# Substitutions in a minibinder against Regulator of sigma D

Target, Regulator of sigma D from Gammaproteobacteria: MLERCKTAQERWGGVHDIIDRWLKQRQHLIESWVTLRDLEEYTQMDTPKIQHLCELLVDYVSVGHFNVYEQLALEAQEFKDDSALKLLNELMPEIDESTEVALEFNDKYDTQKHVSAQLEALPCSMKTLAVVMAERFQLEDRLIEELHEAHSEKSA

Starting minibinder, 67 residues: MNNKKFKKYAKKFIERLMKRSDSVHKKELKIIKEELDTNKDMDEKTIKKMMRRAVEFIDFDEEEEEQ

Backbone model:
Amino acid sequence: MLERCKTAQERWGGVHDIIDRWLKQRQHLIESWVTLRDLEEYTQMDTPKIQHLCELLVDYVSVGHFNVYEQLALEAQEFKDDSALKLLNELMPEIDESTEVALEFNDKYDTQKHVSAQLEALPCSMKTLAVVMAERFQLEDRLIEELHEAHSEKSA
Amino acid sequence: MNNKKFKKYAKKFIERLMKRSDSVHKKELKIIKEELDTNKDMDEKTIKKMMRRAVEFIDFDEEEEEQ
């Protein structure tokens, strides 16, 4: 009785806390991207902001792939929600593709040397990242809503 | 993501995380990277489990449970 000593809140509350921290990271990622977008012109003075974006990006996708999605799948399995598990499997390929775009972005801008070499391409790279990540966020929100929040209501 | 892709991305994530991690986290990440490099029979489940430990070392914990 794994859940007897821990309430649904504590076990899936731990997942809730992980998701909350992750969505806070998402906000920081979005804010970092917006700060750079608003400049519209990029110079080498912006290198620290560009590298910070890369850092937040890697953090966000790592937590998603290696913690959040796994916890959502486990929660859906615990509630025997086959449609939620099917949804996760259907959306994961697109999420995976967005991760490839994110990692390619990071490879282009992860060091001062790479930023300097790729600075002229940054506006286009930023646009590609934004489109891909915005779609990914919508998929992730759908996963959270259908795999986590729906099950949290059921425990009331 | 298939097992082959997961292992490839896991290695890339570990290497990137190591570049910006402090010395304590870098040691743990190095252990995980060595296991990914040497154990070719690792399935996706095992890779995810190991990487979940690595993800916990991101600055995610700066806002730990407070109090």

The site lay on a helical face of the target, where hydrophobic Val58, Val63, Phe66 and Leu103 sat among acidic residues, including Glu55, Asp59, Glu70, Asp96 and Glu100. The starting binder met it with helices 1 and 3 and its N-terminus. All structures and binding changes described here were computed, and none was observed experimentally. A script chose the substitutions, and each mutant was built on and compared with the parent, meaning the best design up to that point.

Mutant 1. F13M/F60L left predicted binding essentially unchanged and was not kept. In binder helix 1, Met13 still lay against target Val58 and Ser62 but lacked the phenylalanine's contact with Phe66. In helix 3, Leu60 lost the packing that Phe60 had made against target Arg21. Neither ring appeared essential in the starting design.

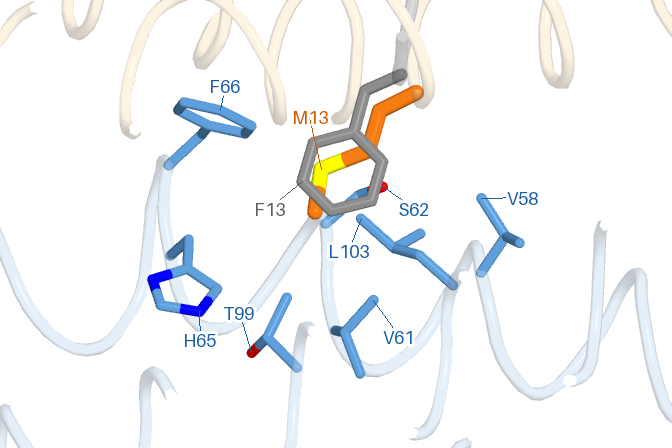
F13M, with the old side chain in gray, the new one in orange and target residues, including Val58, Ser62 and Phe66, in blue. In every panel, a dashed line is a polar contact in that particular model; the description keeps to bonds found in a majority of the models.

Mutant 2. V55K/F60Y was a poorer predicted binder and was discarded. In helix 3, Val55 had rested on target Val63 and Phe66, and Phe60 on target Arg21. The mutant could not be placed reliably, so its contacts were unknown. A charged lysine on that hydrophobic patch was a plausible cause, though its effect was not separated from the tyrosine's.

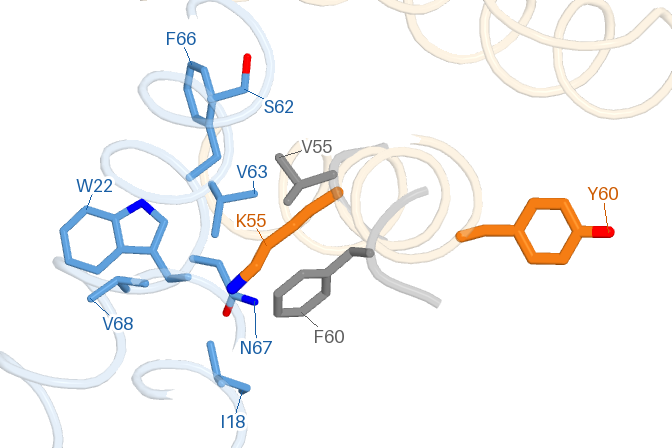
V55K/F60Y laid onto the parent's pose, with target residues including Ile18, Trp22, Val63 and Phe66.

Mutant 3. With K19E/E63P, the modelled interaction stayed about as strong, and the parent was retained. Lys19 in helix 1 had only grazed target Asp110, as Glu63 in helix 3 had target Arg21 and Lys24. Neither replacement made a lasting contact. Binder Phe60 picked up target Gln25 and Val63, while binder Phe13 lost target Phe66. The substituted positions seemed too peripheral to matter much.

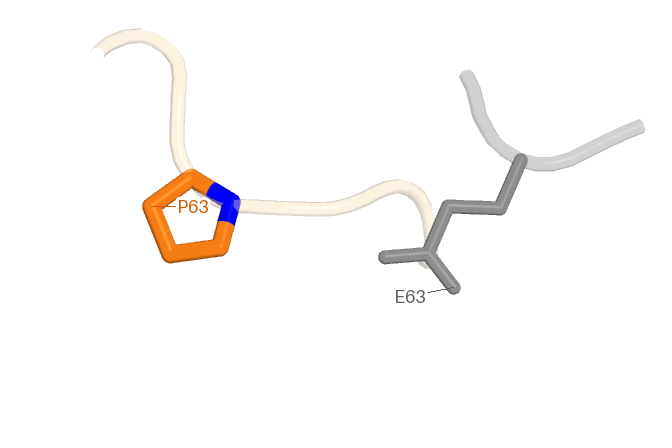
E63P, with the old binder laid onto the new pose and no target residue near enough to draw.

Mutant 4. K12L made no appreciable difference to predicted binding and was not carried forward. Lys12 in helix 1 had been at the limit of contact with target Asp107, and leucine merely brushed target Leu103 and Asn106. One marginal interaction had apparently replaced another, and new packing of binder Val55 against target Asn67 brought no evident benefit.

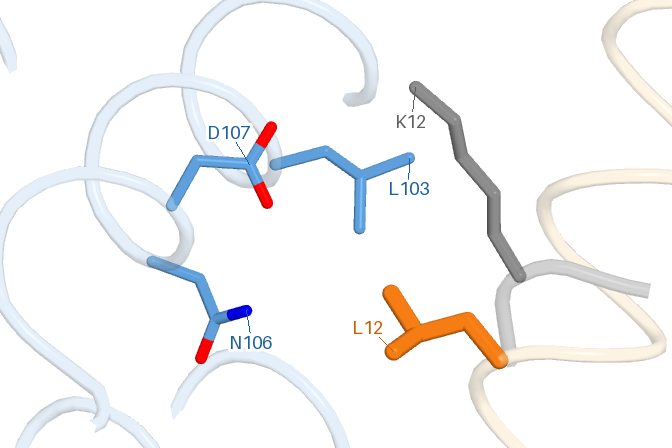
K12L beside target Leu103, Asn106 and Asp107.

Mutant 5. Y9R/V55W greatly reduced predicted binding and was dropped. Tyr9 in helix 1 had lain against target Leu103, and binder Val55 against target Val63 and Phe66. No dependable arrangement emerged for the mutant. Arginine may have brought charge onto a nonpolar surface, and tryptophan may have been too bulky for the valine's place, but either or both could have caused the loss.

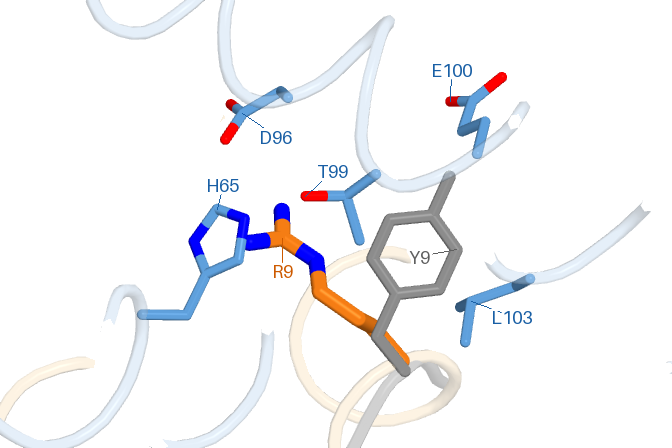
Y9R laid onto the parent's pose, with target His65, Asp96, Thr99, Glu100 and Leu103.

Mutant 6. V55G/F60K was predicted to destabilize the complex, so the parent stood. How this mutant sat on the target was uncertain. Glycine removed the side chain that had met target Val63 and Phe66, and could also have loosened helix 3. Lysine put a positive charge where binder Phe60 had touched the likewise positive target Arg21. Either change could have contributed.

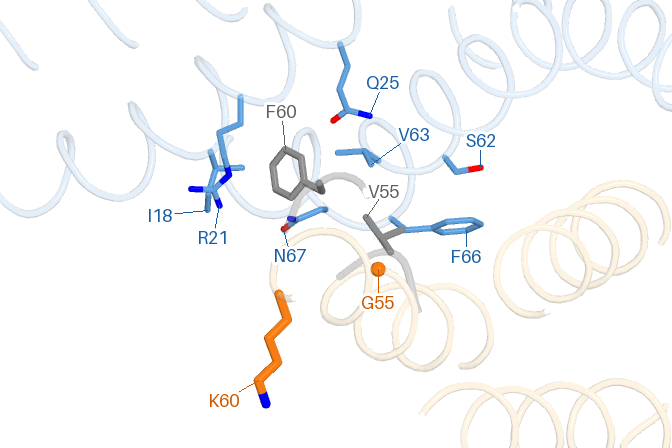
V55G/F60K with target residues including Arg21, Gln25, Val63 and Phe66.

Mutant 7. Predicted binding was much the same with E63S, which was not adopted. Serine gave up the glutamate's faint contacts with target Arg21 and Lys24. Elsewhere, binder Val55 gained target Asn67 and binder Phe13 lost target Phe66. Like the earlier proline, this suggested that position 63, near the end of helix 3, contributed little.

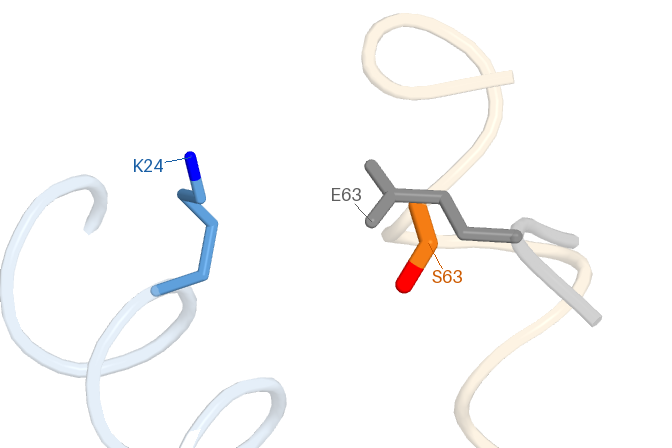
E63S near target Lys24.

Mutant 8. M51Q/R52E weakened the modelled interaction and was set aside. These neighbours in helix 3 had packed against target Phe66 and Asn67, respectively, and the mutant had no well-defined placement. Polar glutamine may have covered the aromatic ring less well than methionine, while glutamate may have been repelled by nearby target Glu70. Neither was tested alone.

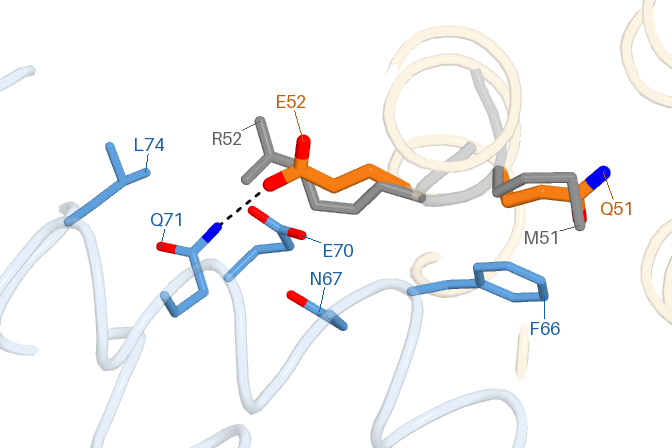
M51Q/R52E with target Phe66, Asn67, Glu70, Gln71 and Leu74.

Mutant 9. F6L/L17F improved predicted binding and became the parent. Both positions lay in helix 1. Leu6 preserved the contact with target Phe66, while Phe17 reached target Val58 and Ser62, where leucine had made no stable contact. Binder Arg16 gained packing against target Asn106, and hydrogen bonds formed from binder Arg20 to the backbone of target Glu55 and from binder Arg52 to target Asn67. Moving aromatic bulk along the helix may have seated the binder better, but the gain could be assigned only to the pair.

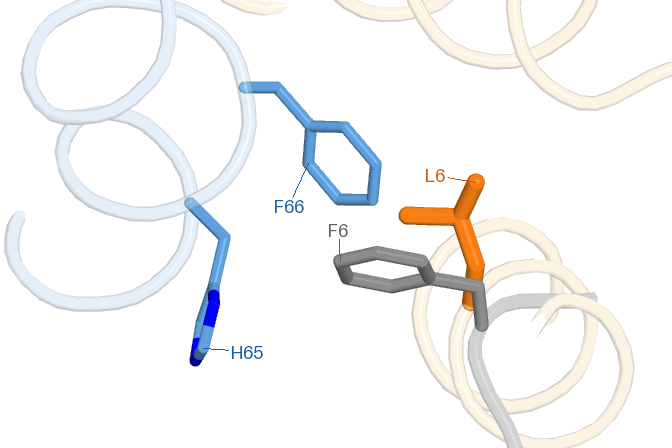
F6L beside target His65 and Phe66.

Mutant 10. Y9F was a far better predicted binder and became the next parent, keeping F6L/L17F. Tyr9 had hydrogen-bonded to target Glu100 and the backbone of Asp96, while touching Thr99, Glu100 and Leu103. Phe9 instead nestled among target Val61, Ser62, His65, Phe66, Thr99 and Leu103. Removing the hydroxyl probably let the ring settle into a less polar pocket, where a buried hydroxyl would be costly. Binder Met1 also gained a backbone hydrogen bond to target Asp96. The improvement came despite the loss of binder Lys8's salt bridge to target Glu100 and of binder Phe13's contacts with target Val61 and Phe66.

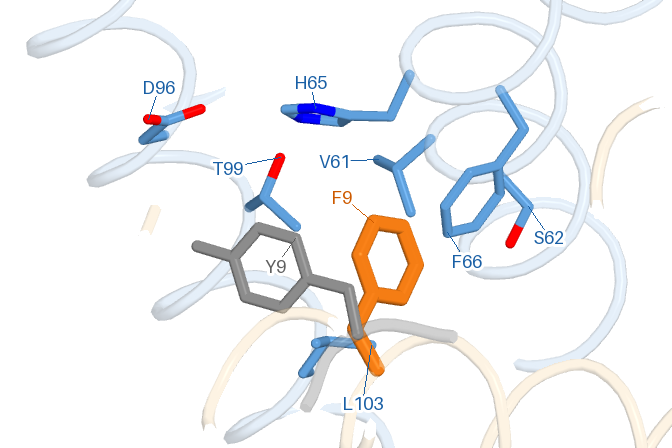
Y9F among target residues including Val61, Ser62, His65, Phe66, Thr99 and Leu103.

Mutant 11. The modelled interaction became much weaker with F13M/V55M, which was rejected. Met13 kept target Val58 and Ser62 but lost Asp59. Met55 kept the valine's contacts with target Ser62, Val63 and Phe66 and added Asn67. However, binder Arg16 and Arg52 lost their hydrogen bonds to target Asn106 and Asn67. Crowding by the longer side chain at position 55 was plausible, since F13M had been tolerated in mutant 1, although that was in a different background.

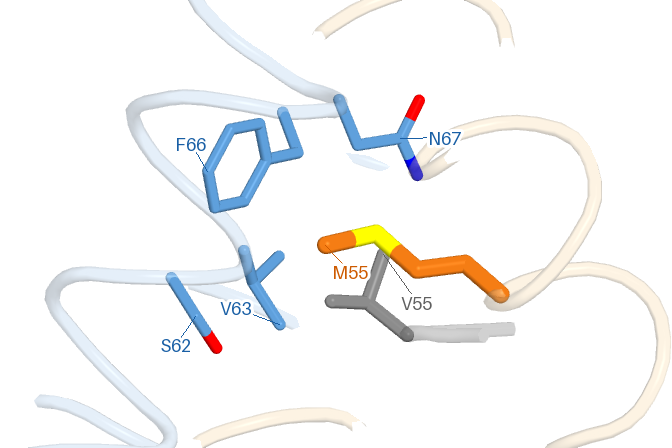
V55M with target Ser62, Val63, Phe66 and Asn67.

Mutant 12. M1S reduced predicted binding and was not kept. In the N-terminal loop, Met1 had lain against target Asp96 and Thr99 and hydrogen-bonded to Asp96 through its own backbone. Serine held no persistent contact, and the binder shifted, separating its Lys5 from target Glu100 and its Phe9 from target Val61. New packing by both residues against target Asp96 did not compensate. The methionine side chain probably helped hold this end in position.

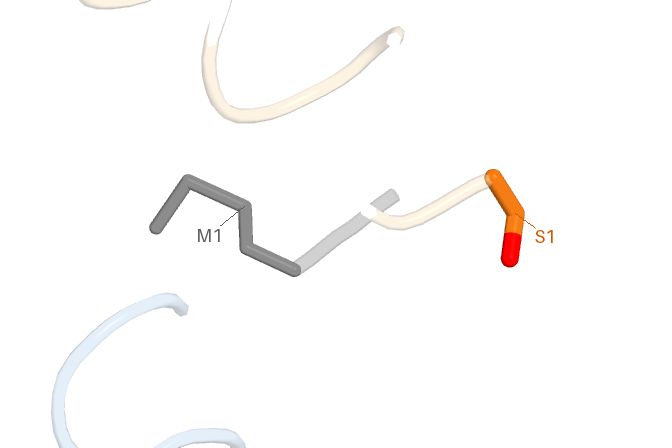
M1S, with the old binder laid onto the new pose and no target residue within drawing distance.

Mutant 13. K12R gave a poorer predicted binder, leaving the parent in place. Unlike in the starting design, Lys12 now packed against target Leu103 and formed a salt bridge with Asp107. Arginine paired with both target Asp107 and Asp110 but lost Leu103, and binder Glu62 came close to the like-charged target Asp59. The lost packing and added repulsion may have outweighed the extra salt bridge.

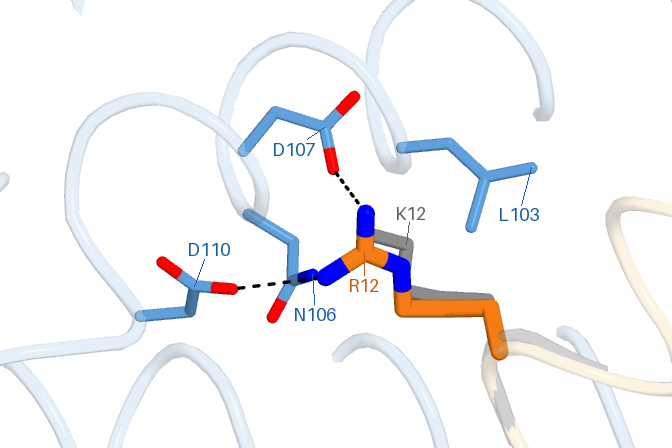
K12R with target Leu103, Asn106, Asp107 and Asp110.

Mutant 14. K12D/I58E was predicted to destabilize the complex severely and was discarded. Asp12 lost the lysine's contacts with target Leu103 and Asp107, and Glu58 in helix 3 lost the isoleucine's packing against target Asp59. The binder moved, and its Arg16 and Arg52 lost their hydrogen bonds to target Asn106 and Asn67. Each substitution put an acid opposite an acid, so repulsion was a likely cause, though their shares were unknown.

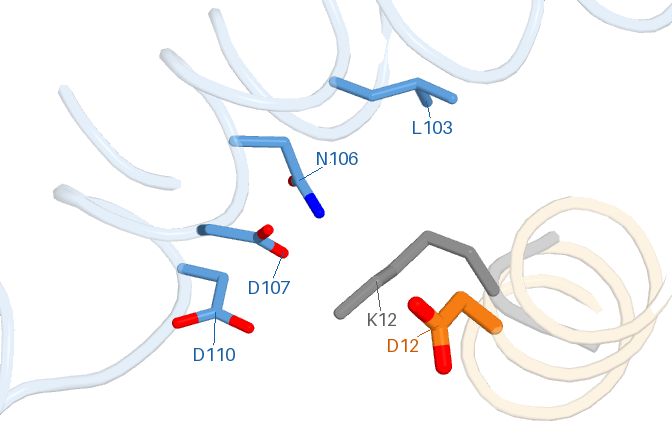
K12D with target Leu103, Asn106, Asp107 and Asp110.

Mutant 15. Predicted binding fell sharply with D41N/V55M, and the parent was retained. Binder position 41, in a loop, had no regular target contact before or after. Met55 touched target Phe66 and Asn67 but lost Ser62 and Val63, and binder Met1 let go of target Asp96. A new salt bridge from binder Lys12 to target Asp110 did not make up the difference. Together with mutant 11, this suggested a poor fit for methionine at position 55, although V55M was never tested alone.

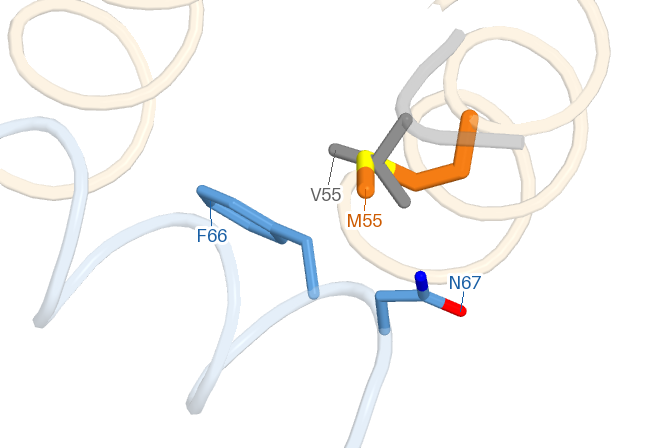
V55M, with the old binder laid onto the new pose beside target Phe66 and Asn67.

Mutant 16. E44R made the modelled interaction far weaker and was not adopted. Neither glutamate nor arginine at this helix 3 position had a stable target contact. The binder nevertheless shifted: its Lys12 lost the salt bridge to target Asp107, its Phe13 left target Val58, and its Met1 gained contact with target Glu100. The contacts did not explain why the substitution moved it.

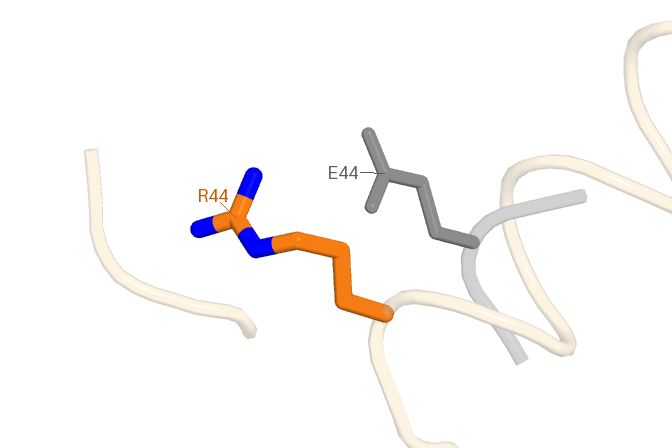
E44R, with no target residue close enough to be shown.

The best design was mutant 10, which carried F6L/Y9F/L17F and was a far better predicted binder than the start, with a confidently modelled interface.

Final sequence: MNNKKLKKFAKKFIERFMKRSDSVHKKELKIIKEELDTNKDMDEKTIKKMMRRAVEFIDFDEEEEEQ

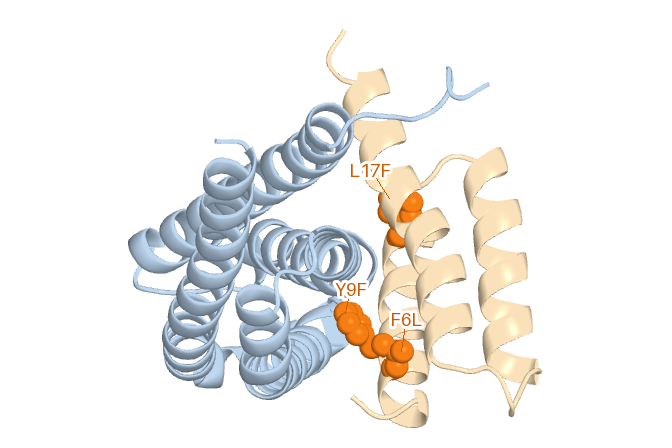
The whole final complex, with the target in pale blue, the binder in pale orange and the F6L/Y9F/L17F side chains as orange spheres.

Overall, the predictions favored hydrophobic packing around target Phe66, bordered by basic residues facing the target's acids. The clearest preference was for phenylalanine over tyrosine at binder position 9, in the pocket between target Val61, Phe66 and Leu103. Binder Leu6, Met51 and Val55 covered target Phe66, while binder Phe13 and Ile58 extended the packing and Met1 held the N-terminus against the target. Leu6 and Phe17 were favored as a pair, although Phe17 was not among the binder's steady contacts in the final model. Around this core, binder Lys5 paired with target Glu100, Lys12 with target Asp107, Arg20 with target Glu55 and Asp59, and Lys48 with target Glu70. Binder Arg16 and Arg52 supplied hydrogen bonds, and binder Asp59 paired with target Arg21.

The predictions also favored keeping a compact hydrophobic valine at binder position 55, since every mutant that replaced it fared worse, albeit always alongside another substitution. They disfavored serine at position 1, arginine at 12 or 44, and mutants that placed acids opposite the target's acidic border. Extra hydrogen bonds or salt bridges were not favored where they came at the expense of hydrophobic packing.